Target, a DUF3592 domain-containing protein from Burkholderiales: MCLTVGASLVPLFVKPATTPCAYFSTPVRFIRIDSVPVESRRKTYRFPVVEYSYTVSGKQYTSKRMFCRDSNTVSVDWSKVERFFDDARGGTVVVAWVRPSSPESACISPDIEFSYSVMSNTSTQCRAN

Starting binder, a nanobody numbered sequentially along its chain: EVQLLESGGGLVQPGGSLRLSCAASGRTFIFYDIGWFRQAPGKGREFVATINVIGGSTYYGDSVKGRFTISRDNSKNTAYLQMNSLRAEDTAVYYCAAEQISLDIRTRESDYEYWGQGTQVTVSS

This is the structural model for those sequences.
Amino acid sequence: MCLTVGASLVPLFVKPATTPCAYFSTPVRFIRIDSVPVESRRKTYRFPVVEYSYTVSGKQYTSKRMFCRDSNTVSVDWSKVERFFDDARGGTVVVAWVRPSSPESACISPDIEFSYSVMSNTSTQCRAN
Amino acid sequence: EVQLLESGGGLVQPGGSLRLSCAASGRTFIFYDIGWFRQAPGKGREFVATINVIGGSTYYGDSVKGRFTISRDNSKNTAYLQMNSLRAEDTAVYYCAAEQISLDIRTRESDYEYWGQGTQVTVSS
């Protein structure tokens, strides 16, 4: 069940069920955490790469996806990525976002700029997108 | 959203060559692994080739190894599949696919979320 907390509700004339809650959160266990250099047009970018496991409805899954959006999200603030590495390797419980229709395809960063959430309580969270 | 558009398909004689292109939208092409798959009539999609972002590492399906070469030009947001020594068995719709980079080589259809519409390649005399 997706819980909508503090978010705007979709008007009644909009399609139901899948529109107001695109993702729900779940804690992850990291299998691999690294970064890779990516070179283009004489610039070097560093890109965070991950592999992690999580549970949905009692079934275990793995995912390698960092970003939830496939847009041109190139704003990777490396200080935020270093904090993510510290949290993930230091035992802080990071959450992934899972689409209800595709539980095998989780992702960590929901925004166009790199970001992540940590589990501060046991509540599952819901995002519209 | 990543959008992919294949081009370069057509009719070619056995033994001939053809180069397919996969143009990607957006400025973030450099963060995506690119794969090529093909689907002959009545069959599932078969892995053809993949090229990762880092180092340009490539991997090929057994049926095309030595005849096909995958490459990419990040400055043009385009990947290429050079197909040489074409055979009748290479007749298929060829699909370009993309997914966020990872540490693993992506050879399975399920590894890729984003797909082009495909381009027809027909090899016949």
């Amino acid at each position: 069940m997706c819980l909508t907390v503090g978010a705007s509700l979709v008007p009644l004339f909009v399609k139901p069920a899948t529109t107001p809650c695109a993702y729900f959160s779940t804690p992850v266990r990291f299998i691999r955490i690294d970064s890779v250099p990516v070179e283009s047009r004489r610039k070097t970018y560093r890109f965070p790469v991950v592999e992690y496991s999580y549970t949905v409805s009692g079934k275990q899954y793995t995912s390698k996806r960092m970003f939830c959006r496939d847009s041109n999200t190139v704003s990777v603030d490396w200080s935020k990525v270093e904090r993510f590495f510290d949290d993930a390797r230091g035992g802080t419980v990071v959450v992934a976002w899972v689409r209800p229709s595709s539980p095998e395809s989780a992702c960590i960063s929901p925004d166009i700029e790199f970001s992540y959430s940590v589990m501060s309580n046991t509540s599952t969270q819901c995002r519209a997108n | 959203e990543v959008q992919l558009l294949e081009s370069g398909g057509g009719l070619v004689q056995p033994g001939g060559s053809l180069r397919l292109s996969c143009a990607a939208s957006g400025r973030t092409f450099i963060f995506y692994d690119i794969g090529w798959f093909r689907q002959a009539p009545g069959k599932g999609r078969e892995f053809v080739a993949t090229i990762n972002v880092i180092g340009g590492s490539t991997y090929y399906g057994d049926s095309v190894k030595g005849r096909f070469t995958i490459s990419r030009d990040n400055s043009k947001n385009t990947a290429y599949l050079q197909m040489n020594s074409l055979r009748a068995e290479d007749t298929a719709v060829y699909y370009c696919a993309a997914e966020q980079i990872s540490l693993d080589i992506r050879t399975r259809e399920s590894d890729y979320e984003y797909w082009g519409q495909g381009t027809q390649v027909t090899v016949s005399s």

The target site combines strands and loops. The strands offer a hydrophobic patch (Val36, Val38, Phe47, Val49) alongside polar residues such as Arg32 and Ser40, while the loops contribute Lys64 to Phe67, Asp70 to Val74, and Ser105. All structures and binding effects here are inferred by computation, not observed. The starting binder, our first parent, has no reliable docking position.

## Trial 1: position 30

When p.Ile30Gly is applied in CDR1, modelled contact with the target should weaken. Glycine removes a hydrophobic side chain and loosens the backbone, but neither version docks convincingly, so no particular contact can be blamed.

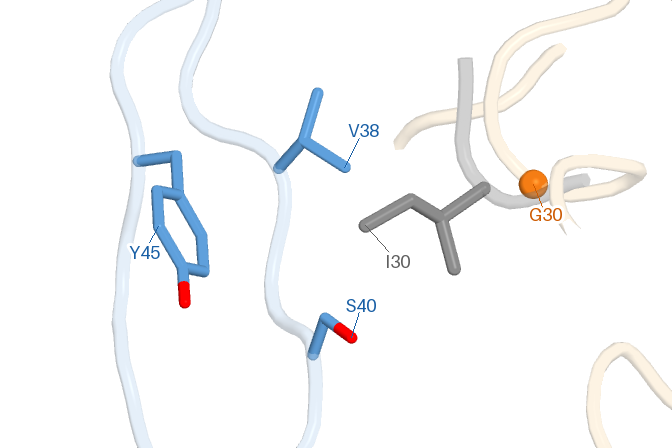
Replacement p.Ile30Gly near target Val38, Ser40 and Tyr45, with the old side chain gray, the new orange and target residues blue. Dashes in these pictures mark polar contacts in a single prediction; the discussion ignores those that don't recur across predictions.

## Trial 2: positions 31 and 114

After p.Phe31Asp in CDR1 and p.Tyr114Glu in CDR3, the binder is predicted to bind more loosely. Both aromatics become acids, and there is still no dependable pose to interpret.

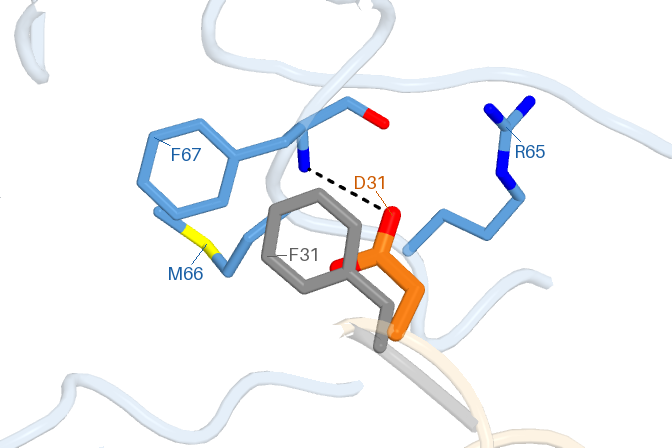
Replacement p.Phe31Asp near target Arg65, Met66 and Phe67, with the old binder laid onto the new pose.

## Trial 3: positions 103 and 104

With the CDR3 pair p.Leu103Met and p.Asp104Met, binding is expected to decrease relative to the parent. Flexible methionines replace a branched side chain and a charge; docking stays uncertain.

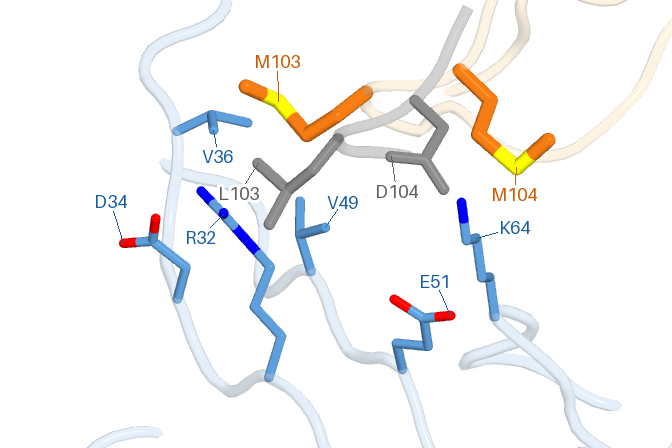
Replacements p.Leu103Met and p.Asp104Met near target Arg32, Val49 and Lys64.

## Trial 4: positions 100 and 113

With p.Gln100Glu and p.Glu113Asp introduced in CDR3, predicted affinity falls. One adds an acid and the other shortens one, without settling the binder into a pose.

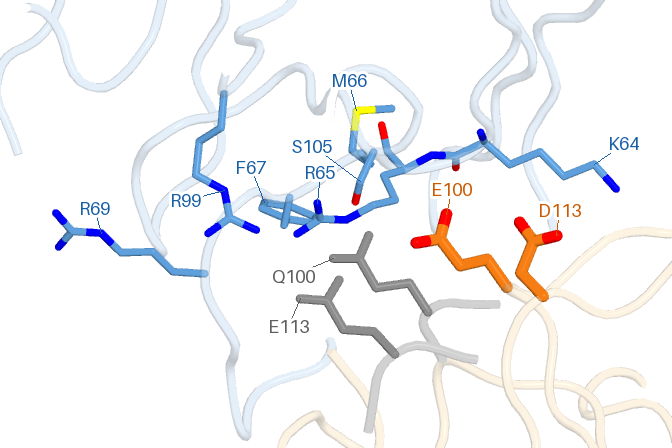
Replacements p.Gln100Glu and p.Glu113Asp near target Arg65, Phe67 and Ser105.

## Trial 5: positions 30, 53, 100 and 101

When p.Ile30Arg, p.Val53Ala, p.Gln100Glu and p.Ile101Pro are applied across the three CDRs, contact is predicted to weaken. Hydrophobic bulk is lost and proline constrains CDR3, but the unresolved docking leaves the cause open.

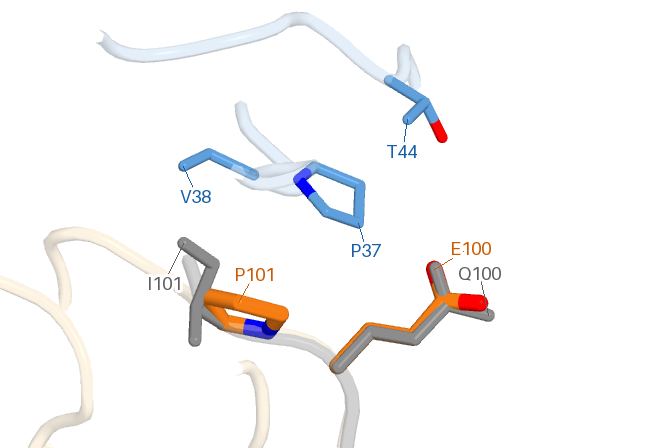
Replacements p.Ile101Pro and p.Gln100Glu near target Pro37, Val38 and Thr44, with the old binder laid onto the new pose.

## Trial 6: positions 103 and 114

After p.Leu103Lys and p.Tyr114Ala, the binder is expected to bind more loosely. CDR3 gains a charge and loses a ring, again with no trustworthy contacts. The starting binder remains the parent.

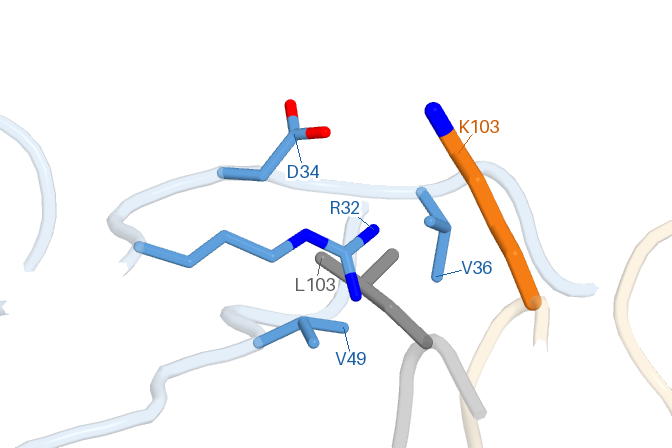
Replacement p.Leu103Lys near target Arg32, Asp34, Val36 and Val49.

## Trial 7: position 113

With p.Glu113Leu alone, binding is expected to increase relative to the parent. A credible pose emerges, with this CDR3 leucine just brushing target Arg65 and Ser105. So light a touch hardly explains the gain; perhaps leucine also favors a suitable loop conformation. This variant becomes the parent.

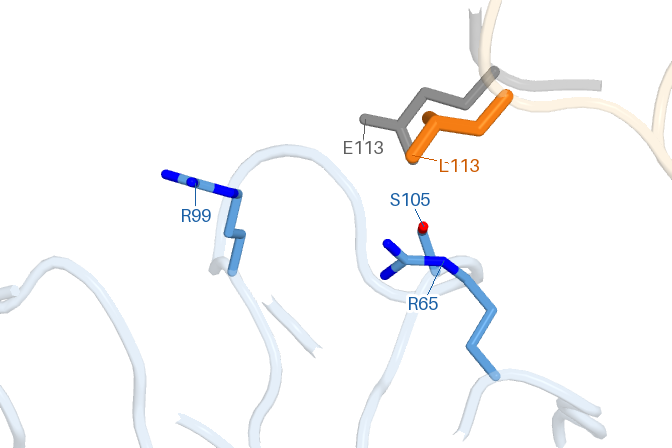
Replacement p.Glu113Leu near target Arg65, Arg99 and Ser105.

## Trial 8: positions 28, 99, 101 and 104

With p.Thr28Leu in CDR1 and p.Glu99Asp, p.Ile101Leu and p.Asp104Tyr in CDR3, predicted affinity falls sharply, and the pose becomes unreliable. In the parent, Thr28 rests on target Ser71 and Ile101 on target Val36, Phe47 and Val49. Its Glu99 forms a salt bridge with target Arg65, and Asp104 with target Arg32 and Lys64. Shortening one acid and removing the other plausibly hurts, though none of the four is isolated.

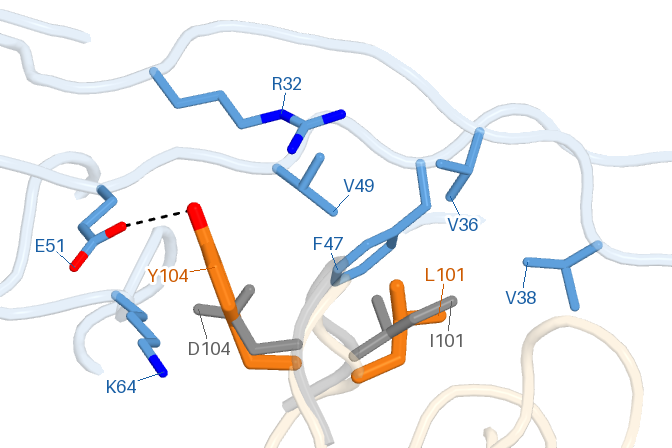
Replacements p.Asp104Tyr and p.Ile101Leu near target Arg32, Phe47, Val49 and Lys64.

## Trial 9: positions 31 and 114

When p.Phe31Leu and p.Tyr114Lys are applied, modelled contact should strengthen greatly. Leucine keeps phenylalanine's packing against target Val38, Phe47 and Val74, giving up Tyr45. Where tyrosine only grazed target Arg65 and Asp70, lysine forms a salt bridge with Asp70.

Binder Thr28 also gains a hydrogen bond to the target's Ser71 backbone and packs against Asn72 and Thr73, although binder Val53 leaves target Val38. Charge pairing and a better-seated CDR1 may both contribute, and both replacements are carried forward.

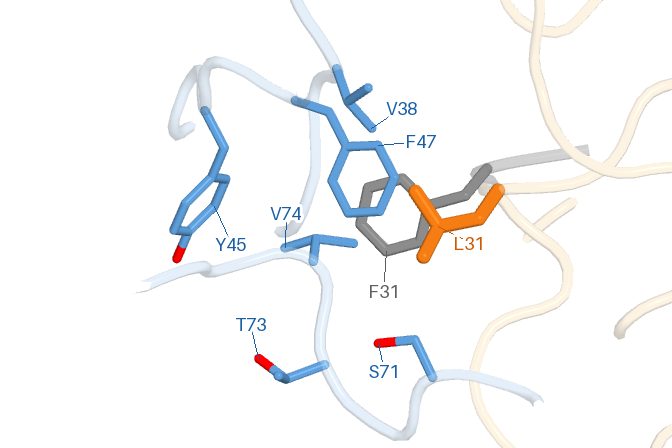
Replacement p.Phe31Leu near target Val38, Tyr45, Phe47 and Val74.

## Trial 10: positions 31 and 100

After p.Leu31Val and p.Gln100Gly, the binder is predicted to bind far more loosely, with no settled pose. Valine may be too short to fill leucine's place on the hydrophobic patch. Glycine removes a glutamine that packs on target Phe67 and hydrogen-bonds to the backbone of Met66 and Phe67. Either loss could matter.

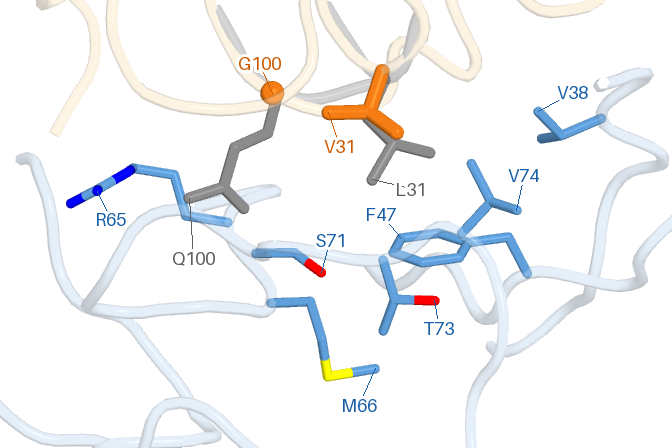
Replacements p.Leu31Val and p.Gln100Gly near target Val38, Phe47 and Met66, with the variant laid onto the parent's pose.

## Trial 11: positions 27, 30, 103 and 114

With p.Arg27Asn, p.Ile30Ser, p.Leu103Ile and p.Lys114His, binding is expected to drop far below the parent's. In CDR1, Asn27 swaps a faint touch on target Asn72 for a hydrogen bond to Asp70, while Ser30 only skims target Val38 and Ser40, where isoleucine packed. Binder Thr28 loses target Thr73.

In CDR3, Ile103 keeps target Arg32 and Val49 but loses Asp34 and Val36, and His114 reduces the salt bridge with target Asp70 to a hydrogen bond. Thinner packing and weaker charge pairing probably outweigh the new bond.

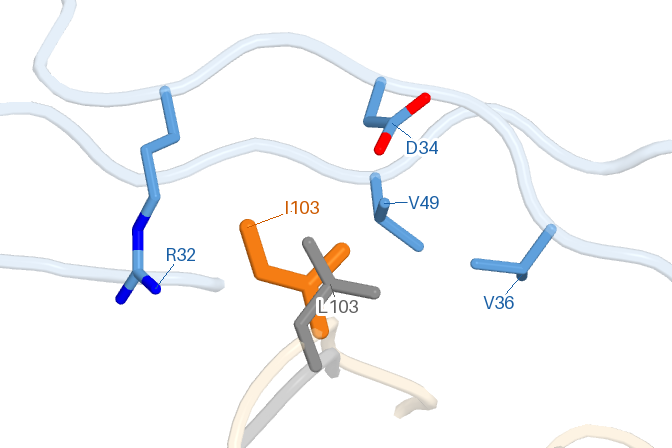
Replacement p.Leu103Ile near target Arg32, Asp34, Val36 and Val49.

## Trial 12: positions 30, 33, 101 and 106

With p.Ile30Asp, p.Asp33Asn, p.Ile101Val and p.Arg106Tyr introduced, predicted affinity rises. Asp30 gives up target Val38 but hydrogen-bonds to Ser40, whose hydroxyl suits a carboxylate, and binder Val53 regains target Val38. Position 33 of CDR1 makes no lasting contact either way.

In CDR3, Val101 keeps target Phe47 while losing Val36. Tyr106 packs against target Lys64, which arginine scarcely reached, perhaps because like charges repel. All four pass into the new parent, with the credit undivided.

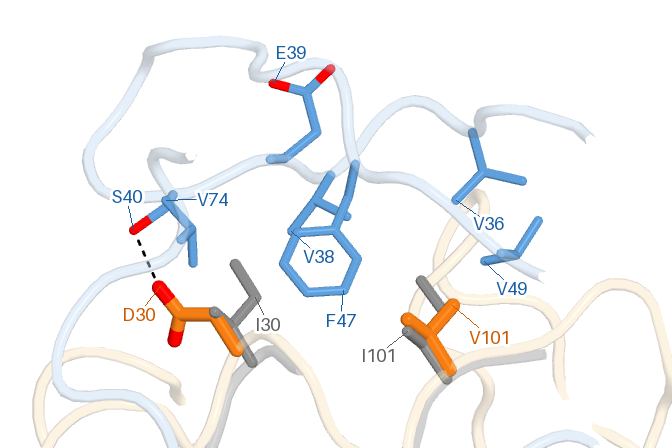
Replacements p.Ile30Asp and p.Ile101Val near target Val36, Val38, Ser40 and Phe47.

## Trial 13: positions 100 and 113

When p.Gln100Tyr and p.Leu113Glu are applied, contact is predicted to weaken greatly. Tyrosine still packs on target Phe67, but glutamine's hydrogen bonds to the target backbone vanish. Glu113 finds no steady partner where leucine lay against target Arg65 and Ser105.

Binder Val101 gains target Val49, but the salt bridge from binder Glu99 breaks, and binder Val2 and Tyr106 lose their packing on target Asp70 and Lys64. The disturbance seems to spread along the target's loops.

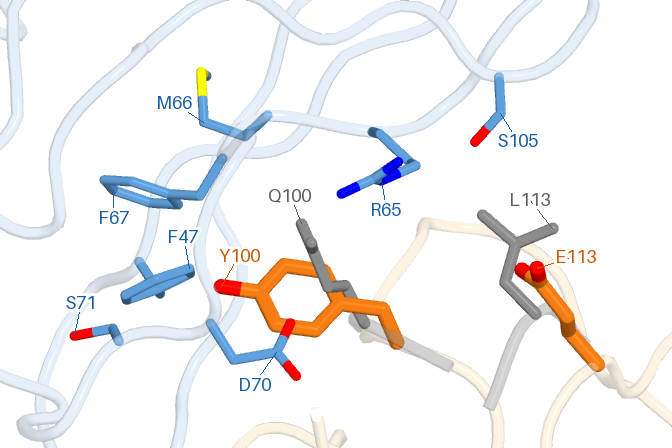
Replacements p.Gln100Tyr and p.Leu113Glu near target Arg65, Met66, Phe67 and Ser105.

## Trial 14: positions 30 and 101

After p.Asp30Ile and p.Val101Ile, the binder is expected to bind more loosely. The restored isoleucines add packing on target Val38 and Val49 respectively, but the hydrogen bond to target Ser40 goes, and binder Tyr106 leaves target Lys64. This supports Asp30 and Val101 as a pair, without separating them.

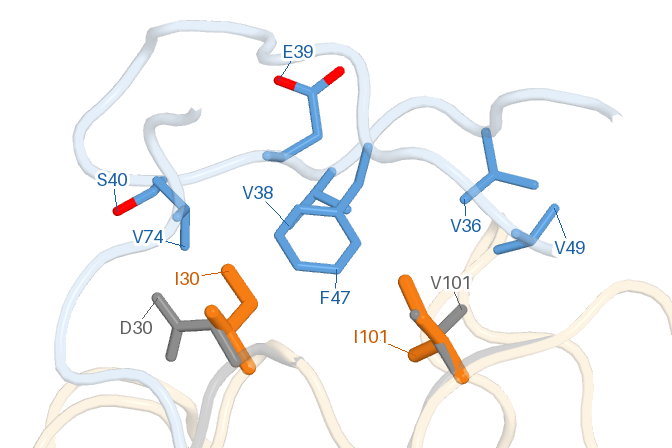
Replacements p.Asp30Ile and p.Val101Ile near target Val38, Ser40, Phe47 and Val49.

## Trial 15: positions 99 and 106

With p.Glu99Thr and p.Tyr106Leu, binding is expected to decrease steeply, and docking becomes uncertain. Short, neutral threonine cannot reproduce the salt bridge to target Arg65, and leucine lacks the ring that lay against target Lys64. Both could contribute.

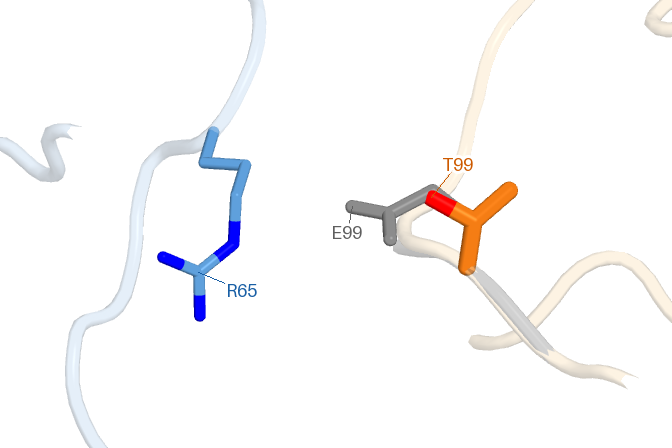
Replacement p.Glu99Thr near target Arg65, with the variant laid onto the parent's pose.

## Trial 16: positions 31, 52, 106 and 113

With p.Leu31Phe, p.Asn52Lys, p.Tyr106Arg and p.Leu113Gln introduced, predicted affinity falls sharply, leaving no credible pose. Asn52 in CDR2 has no steady target contact, but the other three parent residues pack on the hydrophobic patch, target Lys64 and target Arg65 respectively. Changing these together probably unseats the binder.

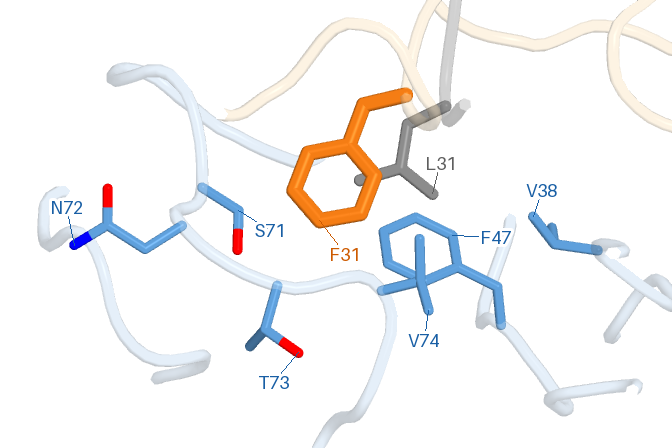
Replacement p.Leu31Phe near target Val38, Phe47 and Val74, with the variant laid onto the parent's pose.

## Trial 17: positions 30, 100, 101 and 113

When p.Asp30Ile, p.Gln100Glu, p.Val101Ile and p.Leu113Asp are applied, modelled contact should weaken greatly. The isoleucines alone cost less in trial 14 and preserved a pose, which is now lost, so the added acids are suspect. Glutamate lacks glutamine's hydrogen-bond donor for the target backbone, and aspartate lacks leucine's nonpolar surface.

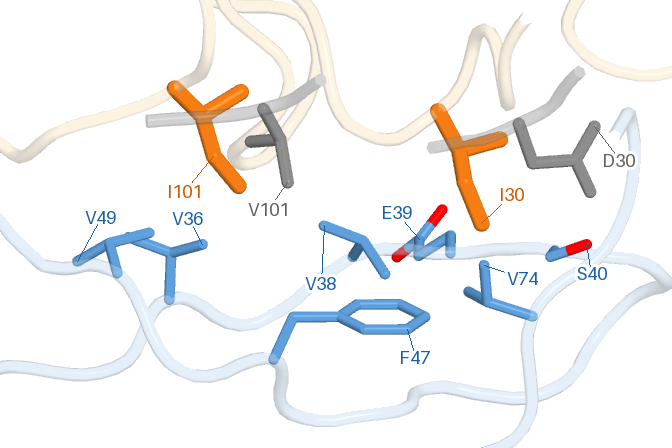
Replacements p.Asp30Ile and p.Val101Ile near target Val36, Val38, Ser40 and Phe47.

## Trial 18: positions 32 and 102

After p.Tyr32Lys in CDR1 and p.Ser102Asn in CDR3, the binder is predicted to bind far more loosely. Lys32 turns a hydrogen bond with target Asp70 into a salt bridge. Asn102 keeps serine's packing on target Lys64, adds Val49, and hydrogen-bonds to the backbone of Val50 and Lys64.

Binder Val101, Leu103 and Lys114 also gain packing, while binder Gln100 loses its bond to target Met66 and binder Leu113 leaves target Ser105. With so much gained, the contacts do not readily explain the decline.

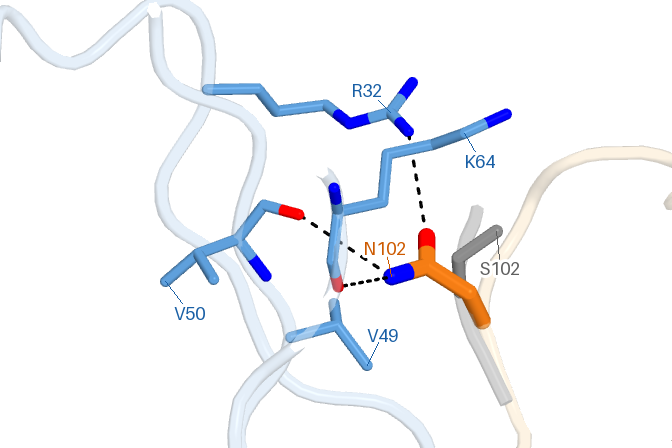
Replacement p.Ser102Asn near target Arg32, Val49, Val50 and Lys64.

## The final design

The best design comes from trial 12, with a confidently modelled interface and much stronger predicted binding than the start. It carries p.Ile30Asp, p.Phe31Leu, p.Asp33Asn, p.Ile101Val, p.Arg106Tyr, p.Glu113Leu and p.Tyr114Lys.

Final binder: EVQLLESGGGLVQPGGSLRLSCAASGRTFDLYNIGWFRQAPGKGREFVATINVIGGSTYYGDSVKGRFTISRDNSKNTAYLQMNSLRAEDTAVYYCAAEQVSLDIYTRESDYLKWGQGTQVTVSS

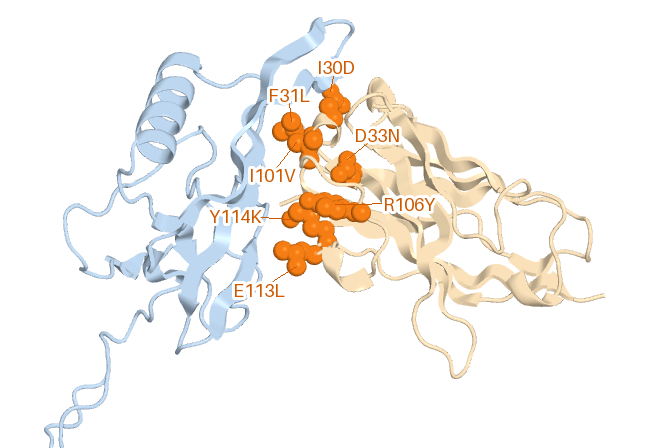
The whole final complex, target pale blue and binder pale orange, with side chains that differ from the start as orange spheres.

The predictions favor medium-sized aliphatic side chains on the target's hydrophobic patch: binder Leu31, Val101 and Leu103, supported by Val53 and Ile54 of CDR2. Around it, they favor matched charges, with binder Glu99 facing target Arg65, Asp104 facing target Arg32 and Lys64 despite nearby Glu51, and Lys114 facing target Asp70.

Hydrogen bonds complete the modelled fit: binder Thr28 and Gln100 to the target's loop backbone, Asp30 to target Ser40, and Tyr32 to target Asp70. Binder Tyr106 and Leu113 supply packing against target Lys64 and Arg65.

The predictions argue against acids at binder position 113, replacing Gln100, shortening or removing the paired acids, and moving away from leucine at 31. Added bulk or extra contacts do not by themselves improve predicted binding. Only Leu113 is supported by a replacement made alone; the other preferences are inferred from combinations and modelled contacts.